Client: The target is a putative prophage protein (Ps3) from Oscillatoriales, possibly a single domain of it: MKSALDVARYFLCRVDREAGDTISGLKLQKLVYYAQAWSLVFRSQPLFDRDIEAWVSGPIVRDVWDQYKAYKYSDIPAPDNFEEEFDEDEIEVLEEVWNAYGELSAKHLAELTQSETPWLNARQGLEPAETSTKIISREDMKSCYAPLVEA

The starting design is a 77-residue minibinder: RRLMMRFVIEIDKIFVTVKDTEERDILYRGVQQFVRDNPKATLEEVEDKALSLAKALGKPEQIEQVKALYEEYKKLQ

Folding the sequences together gives this model.
């Protein structure tokens, strides 16, 4: 079982910085969210063992937020050393998520997650701007995305 | 394989550019619900649903983008 921070570092290293691409904490969080969601669909098991919270700005993994919150809205640099070795099936999930979502802006990713049932269900009964740390259901994540892989 | 997944995600990326939040939600949820209710839907049937929703909301740019996307994905079947 990898950590949520390992997943975050994978994406930080994946950013093509020589092309001038950057990544904010908000975008990183959404990519980590989608990595977990698609791991539940493709592998029937989580990529990391941490809850995901339904914040106003979309899904948030607390460990990732705590690690990178000092960057605020600025680019988060690639880690100096990242030696975590993901399994082949884990890498397949991470790359599928990157290829599907990696080009979207943080704003568009947040808006996408805010239109999907996992986040909406965890926010049920809350006002749109109401602060909350309610947990997004892994069952809802799997139910939301699983139909897309049955072709 | 995962062709339907990629197609629907690309449709979502087209619809996320609609600025009105309520219209964007109608487009997203309409396609998501259609796929959920029709797990054996073809790419063409999903395209038809997406086009129907975009036409109902008067979104000509998104209509053209969905059509172009389908022509690309049709070749991958």
């Amino acid at each position: 079982m990898k950590s949520a921070l390992d997943v975050a570092r994978y994406f930080l290293c994946r950013v093509d910085r020589e092309a001038g691409d950057t990544i904010s904490g908000l975008k990183l969080q959404k990519l980590v969210y989608y990595a977990q969601a698609w791991s539940l669909v493709f592998r029937s098991q989580p990529l990391f063992d941490r809850d995901i919270e339904a914040w106003v700005s979309g899904p948030i993994v607390r460990d990732v937020w705590d690690q990178y919150k000092a960057y605020k809205y600025s680019d988060i640099p690639a880690p100096d050393n990242f030696e975590e070795e993901f399994d082949e099936d884990e890498i397949e999930v991470l790359e599928e998520v990157w290829n599907a979502y990696g080009e979207l802006s943080a704003k568009h990713l947040a808006e996408l997650t805010q239109s999907e049932t996992p986040w909406l269900n965890a926010r049920q009964g809350l006002e749109p701007a109401e602060t909350s740390t309610k947990i997004i259901s892994r069952e809802d994540m799997k139910s939301c995305y699983a139909p897309l892989v049955e072709a | 394989r995962r062709l339907m997944m990629r197609f629907v995600i690309e449709i979502d990326k087209i619809f996320v550019t609609v600025k009105d939040t309520e219209e964007r939600d109608i487009l997203y949820r309409g396609v998501q619900q259609f796929v959920r209710d029709n797990p054996k839907a073809t790419l063409e049937e999903v395209e038809d649903k997406a086009l129907s929703l975009a036409k109902a909301l008067g979104k000509p740019e998104q209509i053209e983008q969905v059509k172009a996307l389908y022509e690309e994905y049709k070749k991958l079947q």

Where does it sit?

Consultant: It lies against a mostly helical surface. On binder helix 1, M5, V8 and I9 cover a hydrophobic patch that includes the target's W38, F42, Y101 and L148, while R6 and K13 form salt bridges with target E96 and E103. Helix 2 reaches the target's E111, L112 and S115, and farther along, S143, P147 and L148. All structures and effects on binding here come from computation rather than experiment.

Client: What does Y28I do, in binder helix 2?

Consultant: The modelled interface improves greatly, and this variant becomes the running best. Isoleucine rests against target L112 and S115, as tyrosine does, but its neighbours gain: binder D25 and R29 pack against S115, and Q32 hydrogen-bonds to target E116, although V35 loses touch with target P147. The smaller hydrophobic side chain probably lets the helix settle more snugly.

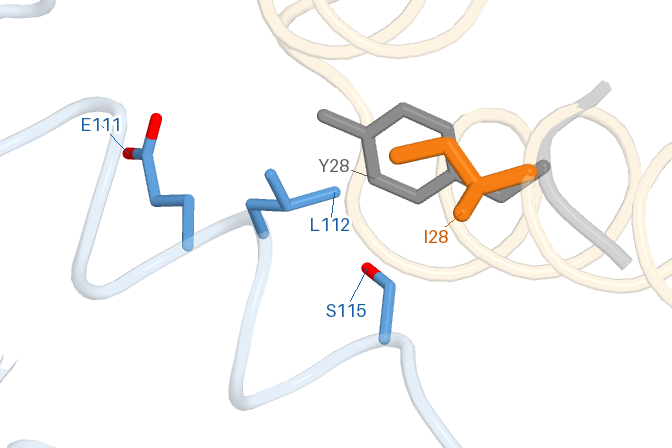
Y28I, with the old side chain in gray, the new one in orange, and target E111, L112 and S115 in blue. Only one of the repeated predictions is pictured each time, with dashes for its possible hydrogen bonds; the description keeps to bonds found in a majority of the models.

Client: And D25Y+K40Y on top of that?

Consultant: The prediction is essentially unchanged, so neither substitution is kept. Binder position 25 trades its hydrogen bond and packing with target S115 for contact with L120, and binder R24 gains a salt bridge to target E111. Gains and losses may cancel. Position 40, in a binder loop, has no lasting contact either way.

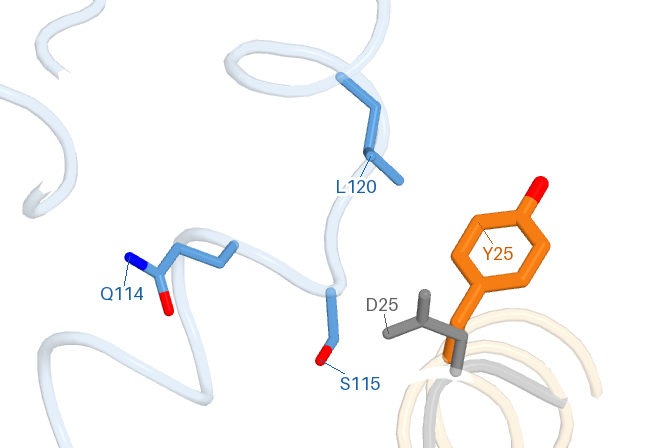
D25Y beside target Q114, S115 and L120.

Client: What about R29Q+R36K, both in helix 2?

Consultant: The pair is expected to help, and both join the running best. Binder Q29 hydrogen-bonds to the backbone of target S115, replacing arginine's packing against S115 and L120. Binder K36 keeps the contact with target P147 and adds a hydrogen bond to S143. The shorter side chains may place their polar ends better, but neither can be credited alone.

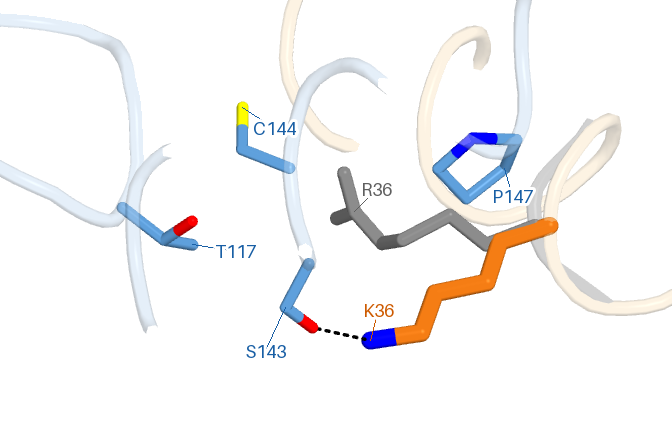
R36K with target T117, S143, C144 and P147.

Client: How does I28N fare?

Consultant: The modelled interface deteriorates sharply. Asparagine hydrogen-bonds to target S115 but gives up isoleucine's packing against L112 and S115, and binder D25 and K36 lose their hydrogen bonds. A small polar amide seems a poor replacement for hydrocarbon next to a leucine.

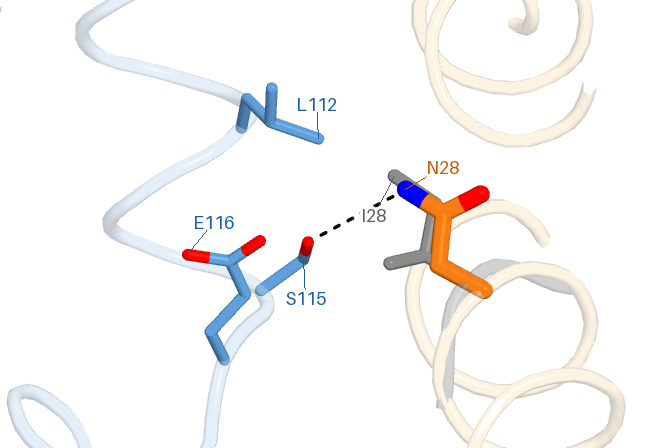
I28N near target L112, S115 and E116.

Client: And V16Q, in helix 1?

Consultant: It is expected to hurt a great deal. Glutamine retains valine's contacts with target H108, E111 and L112 and even adds a hydrogen bond to the H108 backbone, so the contacts do not explain the result. Possibly, stripping water from the amide costs more than that bond repays.

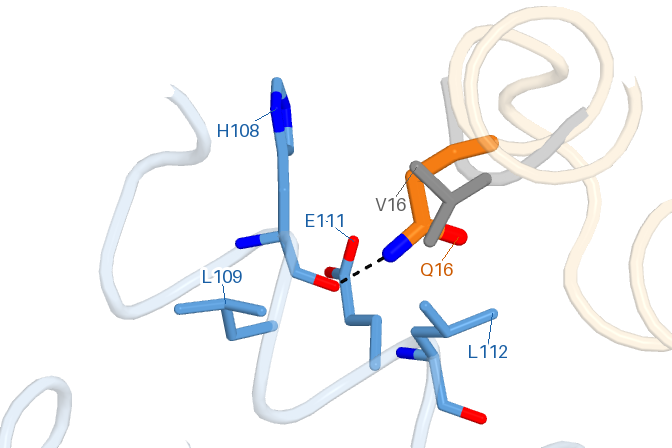
V16Q among target H108, L109, E111 and L112.

Client: What happens with L69A, in helix 4?

Consultant: The modelled interface deteriorates severely. Neither side chain holds a contact with the target, yet the binder shifts, losing the salt bridge from its K13 to target E103 and the hydrogen bond from its Q29 to target S115. The leucine may support the fold that positions the binding helices.

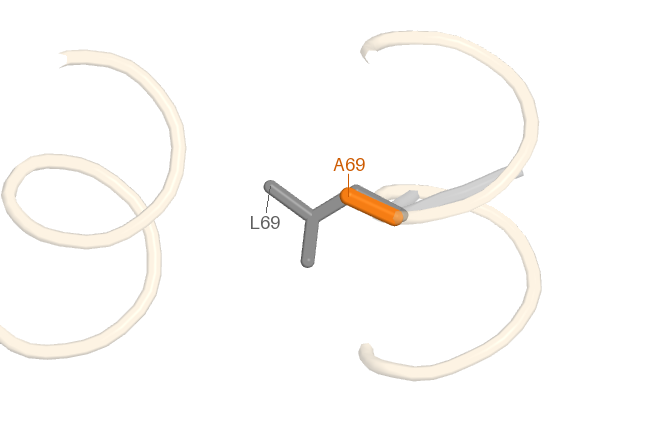
L69A, with the old binder laid onto the new pose and no target residue close enough to draw.

Client: What does I28W give?

Consultant: A large deterioration in the modelled interface. Tryptophan still touches target L112 but exchanges S115 for E111. Meanwhile binder V16 loses its packing against target E111 and L112, and binder R24 comes away from E111. The bulky ring appears to crowd out its neighbours.

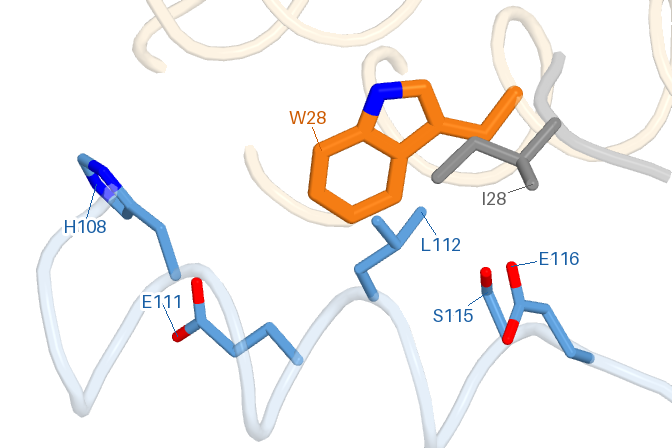
I28W with target H108, E111, L112, S115 and E116.

Client: And V35E, toward the end of helix 2?

Consultant: This is expected to hurt badly. Valine sits against target L148, whereas glutamate finds no stable partner. A charged group is probably ill suited to this edge of the hydrophobic patch.

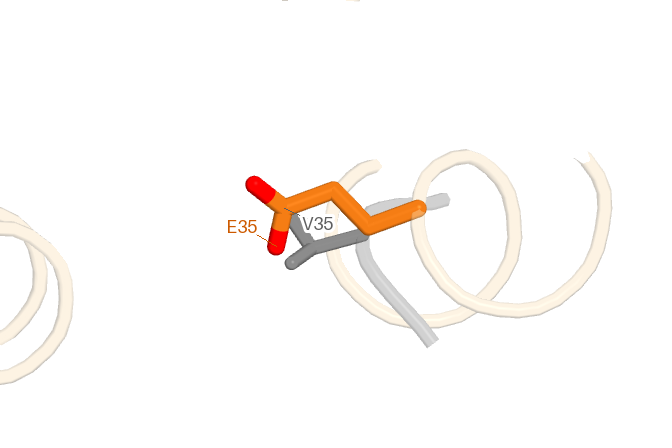
V35E, with the old binder overlaid on the new pose and no target residue near enough to show.

Client: How about K13E+V16S, in helix 1?

Consultant: Together they make the modelled interface deteriorate steeply. Binder position 13 loses its salt bridge to target E103 and its hydrogen bond to the A100 backbone, keeping only L104. Serine at 16 touches target L112 but no longer H108 or E111. Both the charge reversal near an acid and the reduced packing could contribute, and this variant cannot separate them.

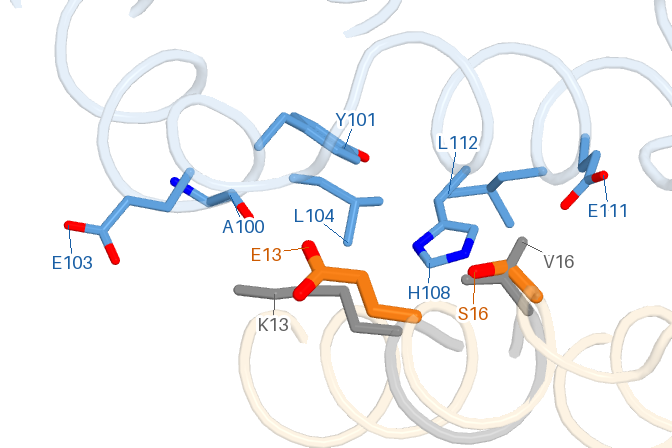
K13E+V16S facing target A100, E103, L104, H108, E111 and L112.

Client: What about A68K, in helix 4?

Consultant: No real change is predicted, and alanine stays. Neither residue engages the target steadily, so this position presumably has room for a long, charged side chain without gaining from it.

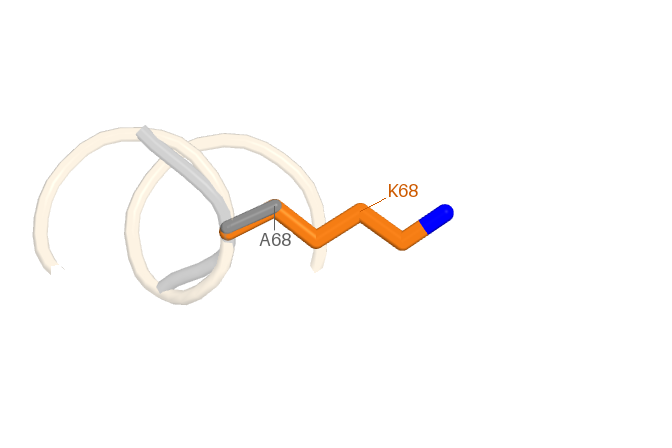
A68K, with no target residue within drawing distance.

Client: And K13H?

Consultant: Histidine is expected to hurt considerably. It keeps the contact with target L104 but loses the E103 salt bridge and the bond to the A100 backbone. With binder V16 left in place, this isolates position 13: lysine's reach and positive charge probably matter, since histidine is shorter and mostly neutral.

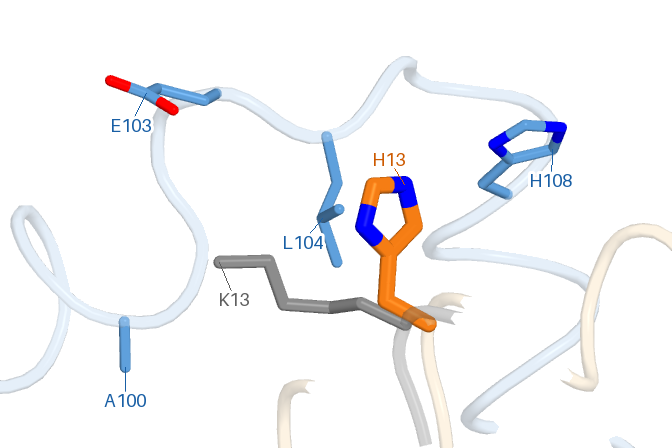
K13H beside target A100, E103, L104 and H108.

Client: What does K36M do?

Consultant: The modelled interface deteriorates markedly. Methionine still lies against target P147 but cannot donate lysine's hydrogen bond to S143. Binder Q32 also switches its hydrogen bond from target E116 to the C144 backbone. As the two side chains are similar in length, the charged tip looks like the important difference.

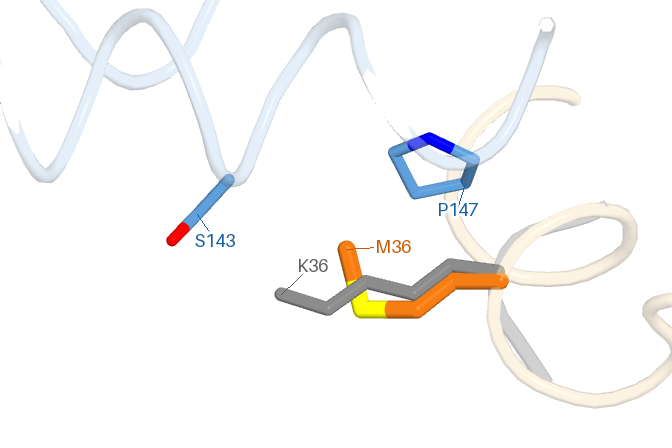
K36M next to target S143 and P147.

Client: And R6K, in helix 1?

Consultant: The modelled interface holds about level, so arginine remains. Lysine only grazes target E96, where arginine forms a salt bridge, but binder R2 picks up a bridge to target E92, which may compensate.

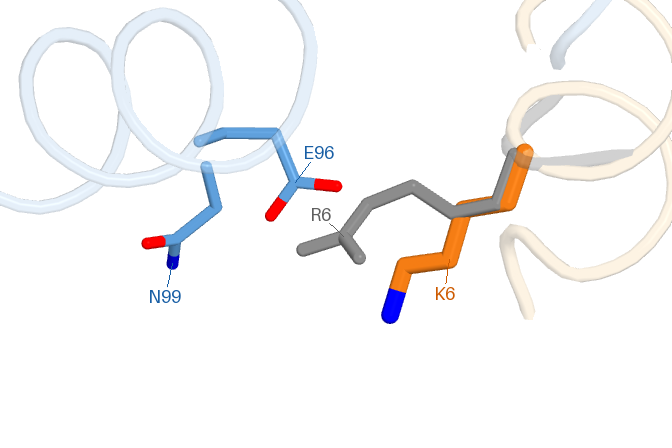
R6K with target E96 and N99.

Client: How does I28H compare?

Consultant: It is expected to hurt. Histidine touches target S115 and hydrogen-bonds to E116, but loses L112. Binder D12 also leaves that leucine, and binder Q32 loses its own bond to E116. The new polar contact apparently does not make up for the lost hydrophobic fit.

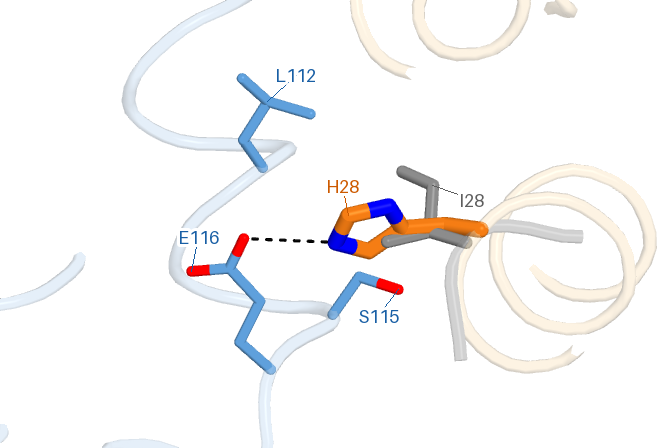
I28H near target L112, S115 and E116.

Client: What about R1S, at the binder's N-terminus?

Consultant: The modelled interface improves, and R1S enters the running best. Arginine has no settled contact, whereas serine forms backbone-to-backbone hydrogen bonds with target V149 and A151. Binder R2 also gains a salt bridge to target E92. Since serine bonds through its main chain, its advantage may be a small size that lets the two chain ends approach.

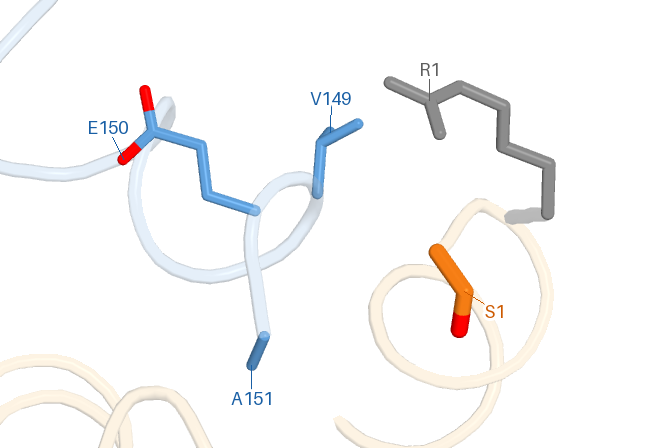
R1S alongside target V149, E150 and A151.

Client: And S1Q+Q29M from there?

Consultant: That combination is expected to hurt. Glutamine at binder position 1 loses the backbone bonds to target V149 and A151, while methionine at 29 swaps the bond to the target's S115 backbone for packing against L120. Either loss could be responsible.

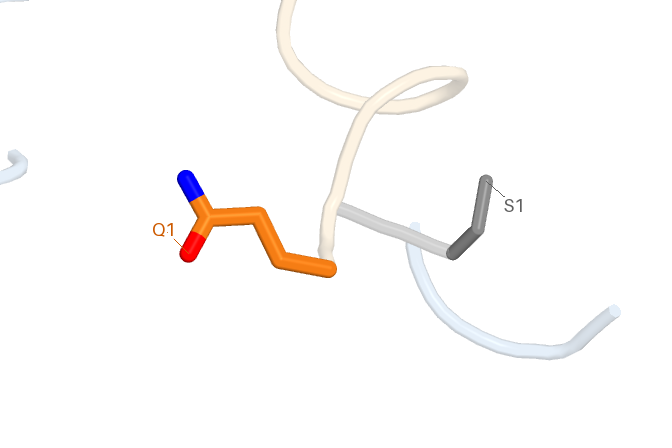
S1Q, with the old binder superimposed on the new pose and no target residue close enough to appear.

Client: What happens with R2E+R6M, in helix 1?

Consultant: The modelled interface deteriorates. Binder R2 leans on target F42 and bridges to E92 and E96; glutamate forfeits all of that and puts a negative charge near E96. Methionine at binder position 6 gives up its E96 bridge for contact with target A100. This acidic stretch likely prefers positive partners, though each substitution's share is unknown.

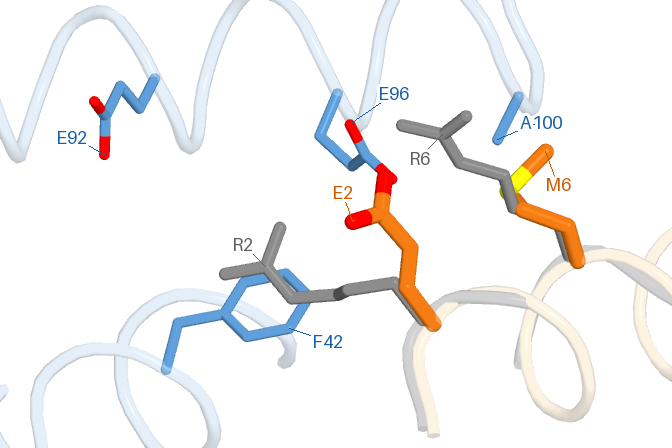
R2E+R6M with target F42, E92, E96 and A100.

Client: Which design ranks highest overall?

Consultant: The one carrying R1S+Y28I+R29Q+R36K, whose interface is confidently predicted and greatly improves on the starting model: SRLMMRFVIEIDKIFVTVKDTEERDILIQGVQQFVKDNPKATLEEVEDKALSLAKALGKPEQIEQVKALYEEYKKLQ

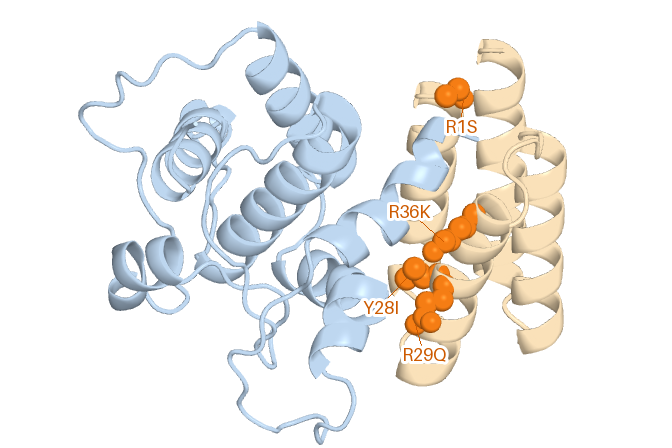
The whole final complex, with the target in pale blue, the binder in pale orange, and the side chains that differ from the start as orange spheres.

Client: So what does this target want from a binder?

Consultant: The predictions favor compact hydrophobic side chains at binder positions 16, 28 and 35. Valine at 16 and isoleucine at 28 sit around target L112, and valine at 35 meets target L148. At 28, isoleucine outranks tyrosine, tryptophan, histidine and asparagine. Binder M5, V8 and I9 cover the patch around target W38 and L148, though no variant tests them.

Around that packing, they favor lysine at binder 13 for target E103 and the A100 backbone, and positive residues at binder 2 and 6 facing target E92 and E96. Serine suits position 1, where the backbones pair, and glutamine at 29 is favored, though it is only tested alongside other substitutions. Lysine is preferred at 36, but its hydrogen bond to target S143 is absent from the final model, so that bond may not be the whole reason.

They disfavor polar replacements at the hydrophobic positions, rings at 28, acidic residues in place of those that pair with the target's glutamates, and trimming binder L69 to alanine, even though it lies off the interface. An added hydrogen bond does not by itself predict a better design, especially when it displaces a well-fitting hydrophobic side chain.